On high-potential iron-sulfur protein, a bacterial electron carrier, the binder covers a largely nonpolar surface. Alanine, proline and isoleucine side chains from a helix lie beside loops bearing leucine, valine and a few polar groups. The binder is a 69-residue miniprotein that lays two helices across this patch.

Target sequence: MSTPTRMNRRRFIQLGLAGLASVPTASVVFRHASAADADAPLVDENDPAAVAIGYVHDAEKVDVSRFPKRAGESGATQFCHNCALYQGQGTEGVGPCSVFPGRNVKAAGWCNAWVPAPNKG

Starting binder: SSEEESEEEKEEELREIEEEIRVLEQIKQRLKEQAKQAGPKKQEPYRMAIEIIEEMIEELEEEKKELQS

Co-folded model of the target and the binder:
Amino acid sequence: MSTPTRMNRRRFIQLGLAGLASVPTASVVFRHASAADADAPLVDENDPAAVAIGYVHDAEKVDVSRFPKRAGESGATQFCHNCALYQGQGTEGVGPCSVFPGRNVKAAGWCNAWVPAPNKG
Amino acid sequence: SSEEESEEEKEEELREIEEEIRVLEQIKQRLKEQAKQAGPKKQEPYRMAIEIIEEMIEELEEEKKELQS
């Protein structure tokens, strides 16, 4: 069963549909938080980009026969949290990664585009 | 006729390799765009990651060639 490309008339959301909840807007409108850091969705391991680059949420589950870069003792220290393209903080949780713009990755994850961060070892 | 199953497996593998190359090319393009937003001190990580992806593509191209030879 192939799903045809159906003509989904995506309703472009108009401001008017949110009018009922507009009363509380005065308390938060003056702060603009960077949405890219806090609200970015987590990358899906089944996303074609994730599959192609070998991204997994848990670096210990990397298929080292497919991605030998993570094999061995030196490879086993590679995680998103010590990658130069990772922009989150700490060794747990999630954070942005340049390989997946607009998405977060797991700090404990890994992908084959890993490059060492000079200040993280 | 038992060899037909082997040929179908080879054709499917070729399609998977070609799709992987196409997706890797897209990732490379996105990294180039992200590099434009990064400052000059941040260019080296992008260059290194792009080189890694180019090497992955080269290996896949060689695998494709071997399947077709």
């Amino acid at each position: 069963m192939s799903t045809p490309t159906r003509m989904n008339r995506r309703r472009f959301i108009q401001l008017g549909l949110a009018g009922l909840a507009s009363v509380p807007t005065a308390s938060v409108v003056f702060r603009h938080a960077s949405a890219a850091d806090a609200d970015a969705p987590l990358v899906d391991e089944n996303d074609p980009a994730a599959v192609a680059i070998g991204y997994v949420h848990d670096a210990e589950k990397v298929d080292v026969s497919r991605f030998p870069k993570r094999a061995g003792e030196s490879g086993a220290t590679q995680f998103c949290h010590n990658c130069a393209l990772y922009q989150g903080q700490g060794t747990e949780g999630v954070g942005p990664c340049s390989v997946f713009p607009g998405r977060n990755v797991k700090a404990a994850g890994w992908c084959n585009a890993w490059v060492p961060a000079p200040n993280k070892g | 006729s038992s060899e037909e199953e082997s040929e179908e497996e080879k054709e499917e593998e070729l399609r998977e390799i070609e799709e992987e190359i196409r997706v890797l090319e897209q990732i490379k393009q996105r990294l180039k765009e992200q590099a434009k937003q990064a400052g000059p001190k941040k260019q080296e990580p992008y260059r290194m990651a792009i080189e890694i992806i180019e090497e992955m593509i080269e290996e896949l191209e060689e695998e494709k060639k071997e399947l077709q030879s």

Every structure and outcome here is a computed prediction, and none has been checked by experiment.

At the start, the binder's first helix runs past target Pro48, Ala49 and Ala52 toward the loop holding Ser98, Val99 and Pro101. Its second helix covers target Ile53, Ala84, Leu85 and the loop from Asn112 to Val115. Each mutant is built from the best design so far, called the parent sequence, and is compared with it. Edits always refer to the binder.

Is any binding penalty predicted from E13R and V23A? Both sit in the first helix, where Glu13 has no steady contact with the target and Val23 rests on target Pro48, Ala49 and Ala52.

Result: None; the prediction is a bonus, and both edits join the parent sequence. Ala23 only grazes those three residues, while binder Leu24 now reaches target Ile53. A smaller side chain may let the helix settle, although Arg13, which also makes no steady contact, could share the credit.

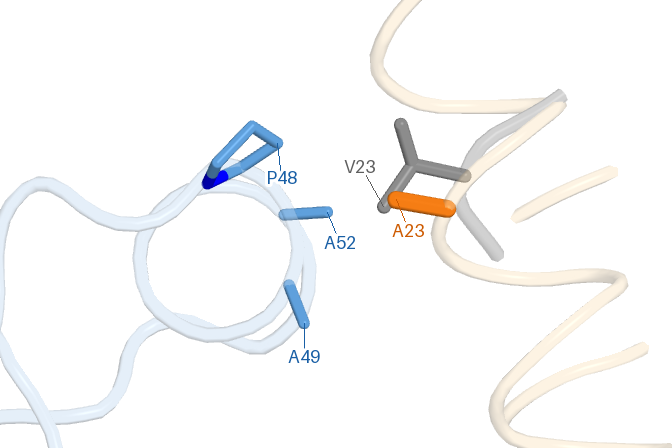
V23A beside target Pro48, Ala49 and Ala52, with the old side chain in gray, the new one in orange and target residues in blue. Each close-up shows one of several predicted models, with close polar atoms joined by dashes; the description keeps to bonds found in a majority of the models.

Would M48Y and A49M be expected to strengthen the binder's grip? In the second helix, Met48 lies against target Val115, and binder Ala49 brushes target Leu85, Ala113 and Val115.

Result: No, the predicted grip weakens. Tyr48 stays on target Val115, and Met49 presses into target Leu85, Val99, Ala113 and Val115, but binder Leu31 loses Val99. The added bulk may displace packing that was already useful.

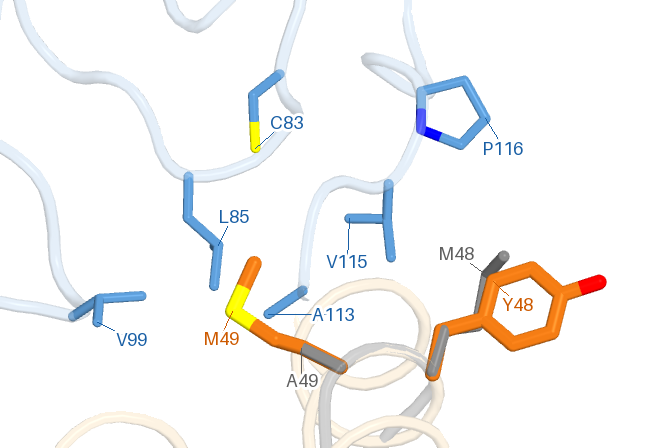
A49M and M48Y near target Leu85, Val99, Ala113 and Val115.

Is the mutant with A49V and I52A predicted to be the better binder? Binder Ala49 is in light contact with the target's loops, and Ile52, a turn along, sits on target Ala113.

Result: No, it is predicted to be worse. Val49 meets target Leu85 and Val115, and Ala52 keeps target Ala113. However, binder Leu31 again loses target Val99, and binder Glu20 loses its salt bridge to target Arg66. Space around binder position 49 may be tight, though neither enlargement is tested alone.

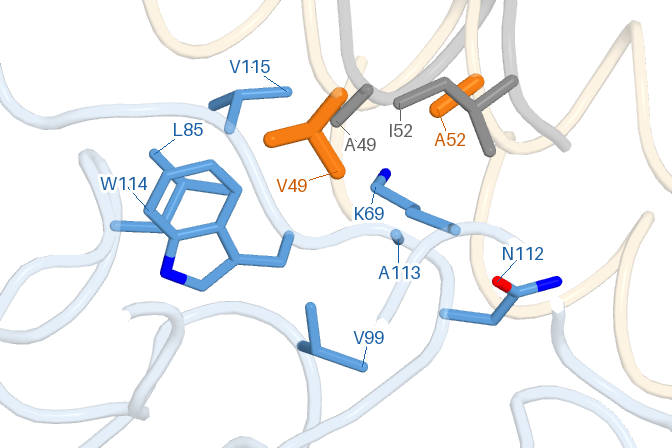
I52A and A49V with target Leu85, Asn112, Ala113 and Val115.

True or false: E19K and L24V would favor binding in the prediction. Glu19 has no lasting target contact, while Leu24 nestles against target Ala52 and Ile53.

Result: False; predicted binding is far worse. Lys19 finds no partner, and Val24 only skims target Ala52. Binder Ile27 loses target Ala49 and Ile53, and the Glu20 salt bridge goes, despite some new packing elsewhere. Valine probably lacks the reach that leucine has here.

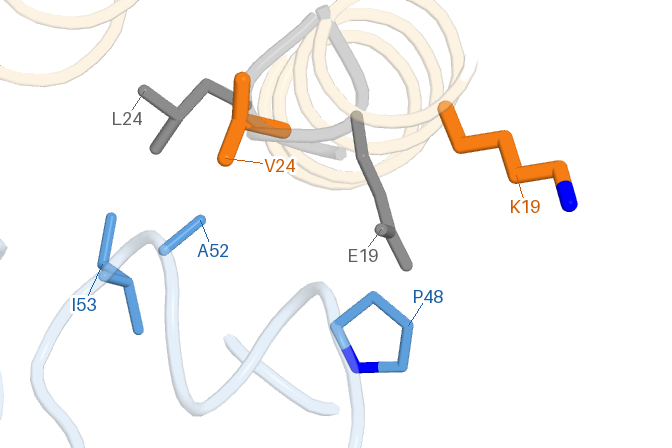
L24V and E19K with target Pro48, Ala52 and Ile53.

Do I27F and L31Y carry a predicted binding penalty? Ile27 fits among target Ala49, Ile53 and Val99, and Leu31 leans on target Ser98 and Val99.

Result: Yes, the computed penalty is large. Both rings keep the old partners, with Phe27 adding target Phe100 and Tyr31 adding target Leu85. Yet binder Tyr46 stops packing against target Ser98, and the salt bridge is lost. Two rings may be more than this space comfortably holds.

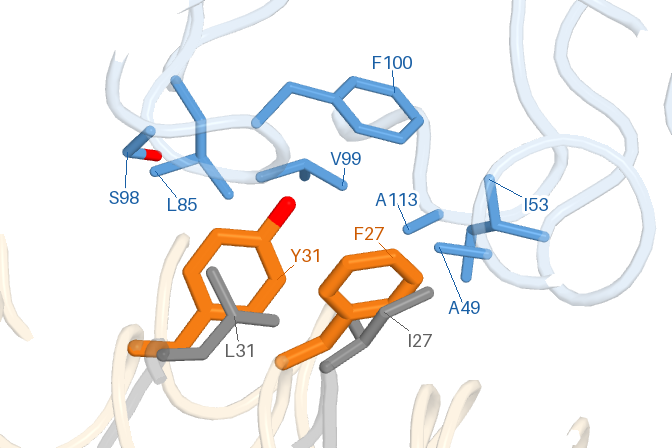
I27F and L31Y among target Ala49, Ile53, Leu85, Ser98, Val99 and Phe100.

Would I27W and R30I tighten the modelled grip? Ile27 spans the gap between the target's helix and its Val99, while Arg30 lies along target Pro101.

Result: No, the modelled grip is much weaker. Ile30 keeps the proline contact, and Trp27 gains target Phe100 but gives up target Ile53. A second setback with a ring at position 27 suggests that isoleucine's compact shape fits better, though R30I may contribute.

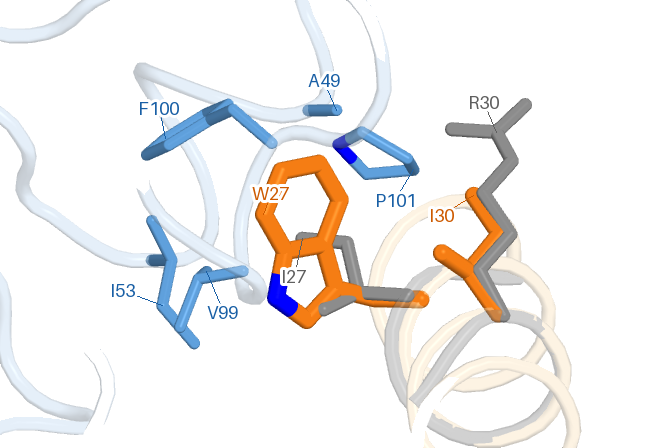
I27W and R30I near target Ile53, Val99, Phe100 and Pro101, with the old binder laid onto the new pose.

Is the mutant carrying L31S and M56T predicted to bind better? Leu31 covers target Ser98 and Val99, and Met56, in the second helix, reaches target Ile53 and Asn112.

Result: No, it is predicted to be far worse. Ser31 holds no steady contact, and Thr56 touches target Ala52 in place of methionine's partners. Other contacts rearrange, and the salt bridge disappears. Both edits put a short polar side chain where a longer greasy one was, which likely leaves nonpolar surface poorly covered.

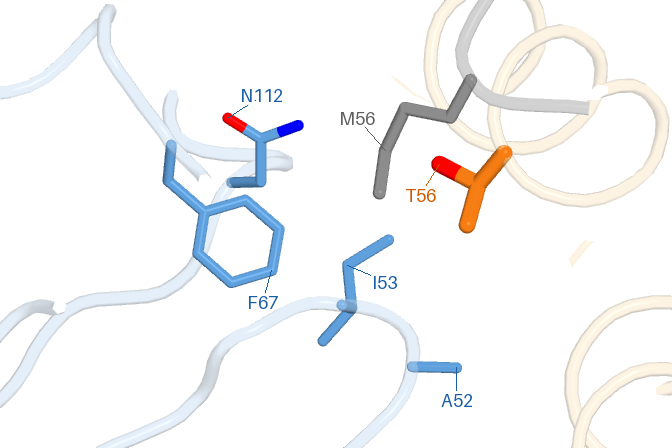
M56T with target Ala52, Ile53, Phe67 and Asn112.

True or false: E20Q and I27H should favor computed binding. Glu20 touches target Ala52 and pairs with target Arg66, while Ile27 sits among target Ala49, Ile53 and Val99.

Result: False; they are predicted to disfavor it. Neutral Gln20 keeps target Ala52 but cannot form a salt bridge. His27 packs against target Ala49, Ile53 and Phe100 and hydrogen-bonds to the backbone of Val99. The binder shifts, trading several contacts for others, so the new hydrogen bond may come at the expense of overall fit.

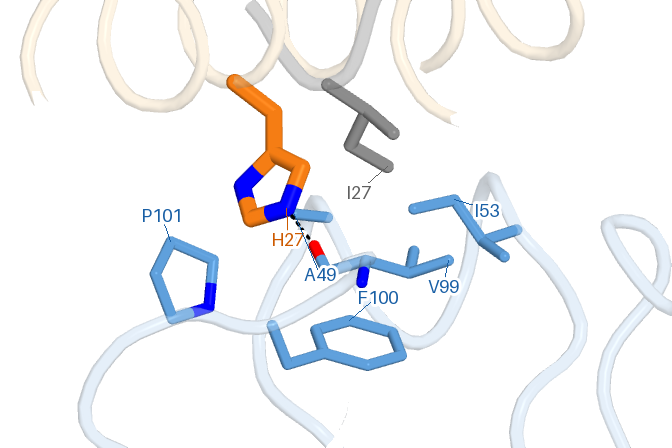
I27H among target Ala49, Ile53, Val99 and Phe100.

Is there a computed binding cost to L24F and Q34K? Leu24 contacts target Ala52 and Ile53, and Gln34, farther along the first helix, rests on target Ser98.

Result: Yes, a steep cost is predicted. Both new side chains keep the old partners, but binder Ile27 comes away from target Ala49 and Ile53, and the salt bridge breaks. The rigid ring at position 24 may prop its neighbors off the surface.

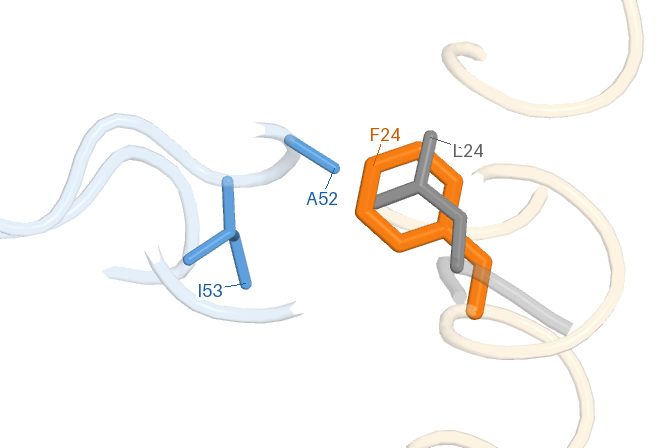
L24F against target Ala52 and Ile53.

Would Q34M and M56F give a firmer predicted hold? Gln34 touches target Ser98, and Met56 lies across target Ile53 and Asn112.

Result: No, the predicted hold loosens. Met34 stays with target Ser98, while Phe56 exchanges both partners for target Phe67, and binder Leu31 loses target Val99. Like threonine, phenylalanine fails to reproduce the contacts of Met56, hinting that a long, flexible chain suits this spot.

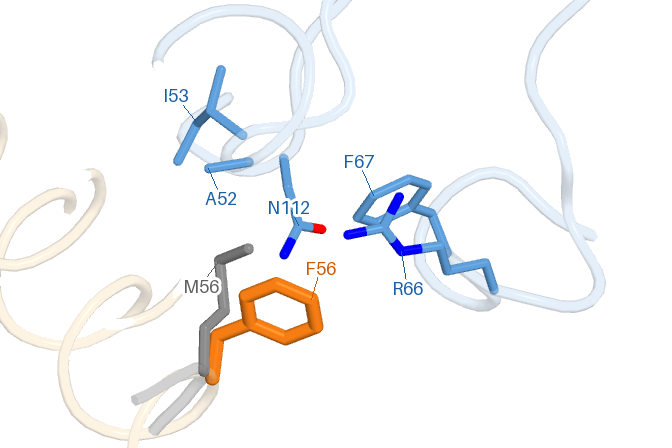
M56F near target Ile53, Phe67 and Asn112.

Are E19L and R30F predicted to make a better binder? Glu19 has no regular partner on the target, and Arg30 packs against target Pro101.

Result: No, predicted binding is comparable, and the parent sequence stays. Leu19 remains out of steady contact, and Phe30 takes over the proline, a common partner for aromatic rings. The Glu20 salt bridge is lost here too, so its absence alone is unlikely to explain the large setbacks.

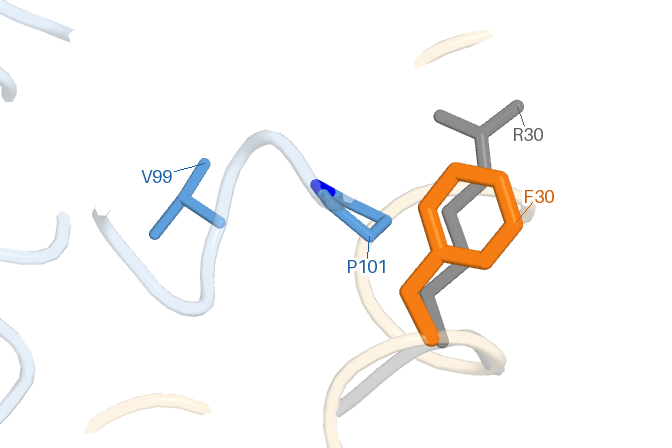
R30F beside target Val99 and Pro101, with the old binder overlaid on the new pose.

True or false: A23M and L24F would improve modelled binding. Ala23 lightly touches target Pro48, Ala49 and Ala52, next to where Leu24 meets target Ala52 and Ile53.

Result: False; modelled binding falls sharply. Met23 settles on target Pro48 and Ala49, and Phe24 retains leucine's partners. As in the earlier L24F mutant, the salt bridge goes and binder Ile27 loses target Ala49 and Ile53, which makes the shared phenylalanine the likelier cause.

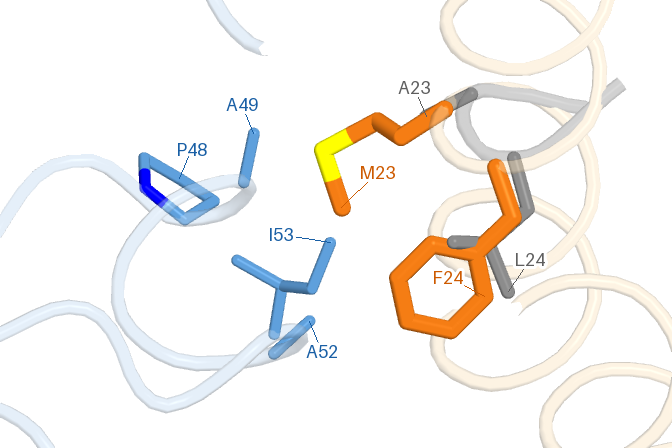
A23M and L24F with target Pro48, Ala49, Ala52 and Ile53, the old binder superimposed on the new pose.

Should we expect a binding penalty from A23V and I53M? Ala23 skims the target's helix, and binder Ile53 meets the target's own Ile53.

Result: None is predicted, and no bonus either, so the parent sequence is kept. Val23 regains its original packing and Met53 adds target Ala113, while binder Glu20, Leu24 and Leu31 each give up some contact. Gains and losses may cancel. Valine's return without a net cost also cautions against crediting too much to Ala23.

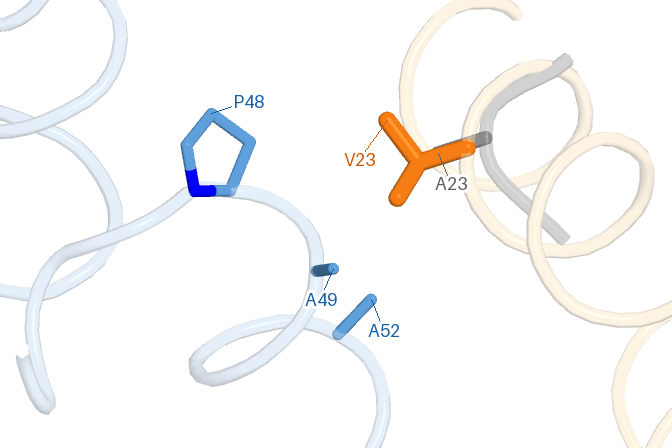
A23V by target Pro48, Ala49 and Ala52, with the old binder laid onto the new pose.

Would P45A, Y46L and E58R strengthen the predicted grip? In the second helix, Pro45 rests on target Ala84, and Tyr46 contacts target Leu85 and Ser98, hydrogen-bonding to the serine. Glu58 has no steady contact.

Result: Yes, predicted binding strengthens, and all three edits enter the parent sequence. Ala45 brushes target Ala84, Leu85 and Val115, Leu46 keeps only Leu85, and Arg58 finds no partner. Binder Leu31 also loses target Val99, so the contacts do not explain the gain. Replacing proline may steady the helix, but no edit is isolated.

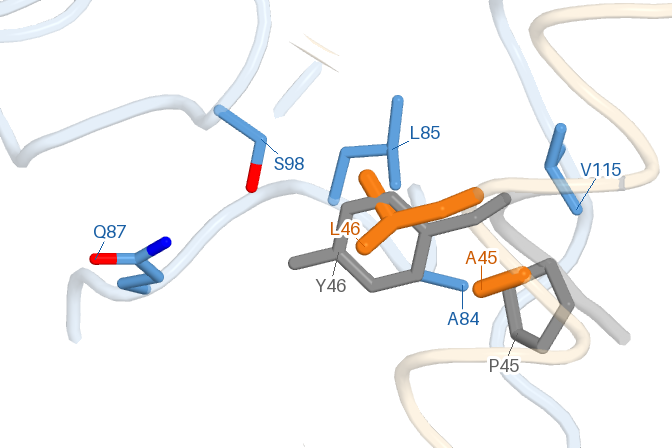
Y46L and P45A near target Ala84, Leu85, Ser98 and Val115.

Is the mutant with L31A and I53L the better binder by prediction? Leu31 now rests on target Ser98 alone, and binder Ile53 still faces target Ile53.

Result: No, it is predicted to be much worse. Leu53 preserves its contact, but Ala31 has no steady one. Binder Ile27 also loses target Ala49, and Gln34 no longer packs against target Ser98. Together with the L31S mutant, this suggests that position 31 needs enough length to reach the loop.

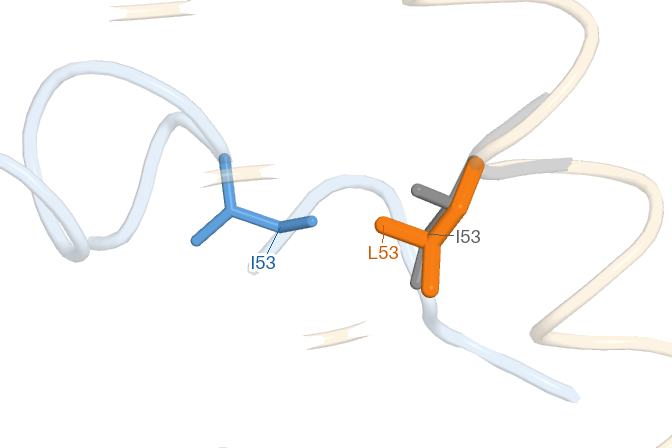
Binder edit I53L opposite target Ile53, with the old binder overlaid on the new pose.

True or false: L24K, I27V and L46A are expected to favor binding. Leu24 covers target Ala52 and Ile53, Ile27 touches target Ala49, Ile53 and Val99, and Leu46 sits on target Leu85.

Result: False; they are expected to disfavor it. Lys24 hydrogen-bonds to the backbone of target Ala52 but loses Ile53, Val27 falls short of target Val99, and Ala46 hardly reaches target Leu85. The salt bridge and binder Gln34's hydrogen bonds to target Ser98 also vanish. One new polar contact probably cannot repay the thinner packing.

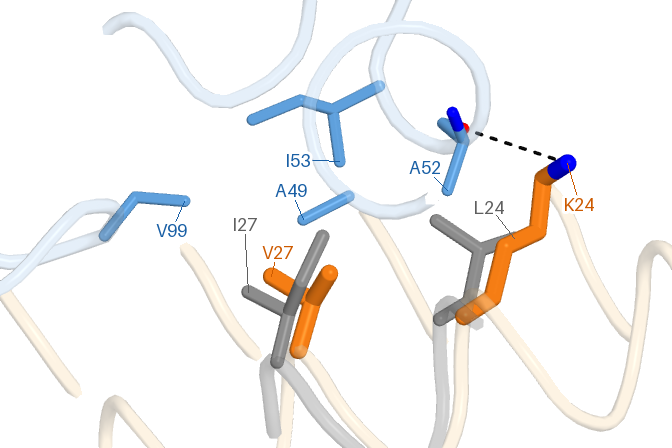
I27V and L24K with target Ala49, Ala52, Ile53 and Val99.

Is a binding penalty predicted for Q34E, L46Y and I52M? Gln34 packs against target Ser98 and hydrogen-bonds to its side chain and backbone. Leu46 touches target Leu85, and Ile52 touches target Ala113.

Result: Yes, the prediction is a penalty. Tyr46 recovers its hydrogen bond to target Ser98, but Glu34 loses the backbone bond, perhaps because glutamate lacks glutamine's amide donor. Met52 leaves target Ala113 for Lys69 and Asn112, and binder Ile27 loses target Ile53. Any of the three edits could be responsible.

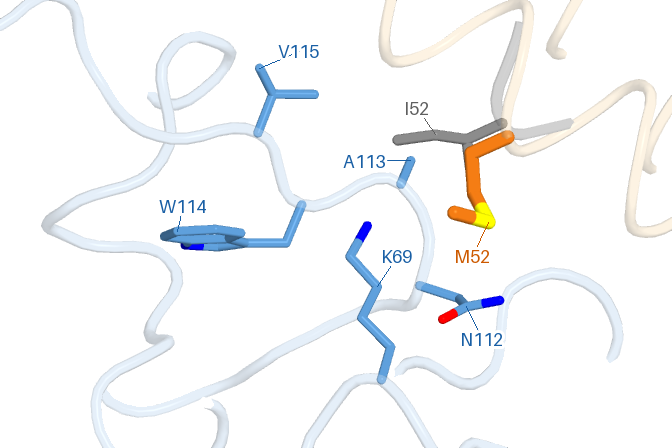
I52M near target Lys69, Asn112 and Ala113.

The best design overall carries E13R, V23A, P45A, Y46L and E58R. It is predicted to bind better than the starting binder, and its interface is modelled with confidence.

Final binder: SSEEESEEEKEERLREIEEEIRALEQIKQRLKEQAKQAGPKKQEALRMAIEIIEEMIRELEEEKKELQS

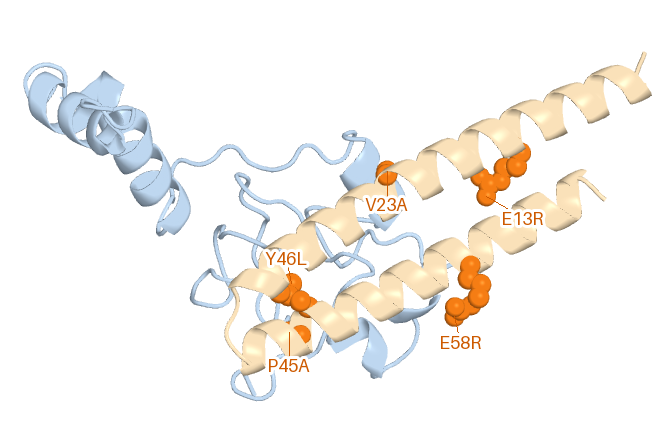
The final complex, with the target in pale blue, the binder in pale orange and side chains that differ from the start as orange spheres.

For this target, the predictions favor medium-sized, nonaromatic, greasy side chains at the center of the interface. On the binder's first helix, that means Leu24 on target Ala52 and Ile53, Ile27 among target Ala49, Ile53 and Val99, and Leu31 on target Ser98. Every mutant that alters one of these fares worse, though always alongside other edits. On the second helix, the favored set is Leu46 on target Leu85, Met48 on target Val115, Ile52 on target Ala113, and Ile53 and Met56 around target Ile53.

Toward the edges, the best model has binder Gln34 hydrogen-bonded to target Ser98 and Glu20 paired with target Arg66, although that salt bridge appears dispensable. Either arginine or phenylalanine at binder position 30 can cover target Pro101. The predictions lean toward small residues at binder positions 23, 45 and 49. They argue against rings at 24 and 27, against shortening 24, 31 or 56, and against adding bulk or a hydrogen bond at the cost of a neighbor's packing.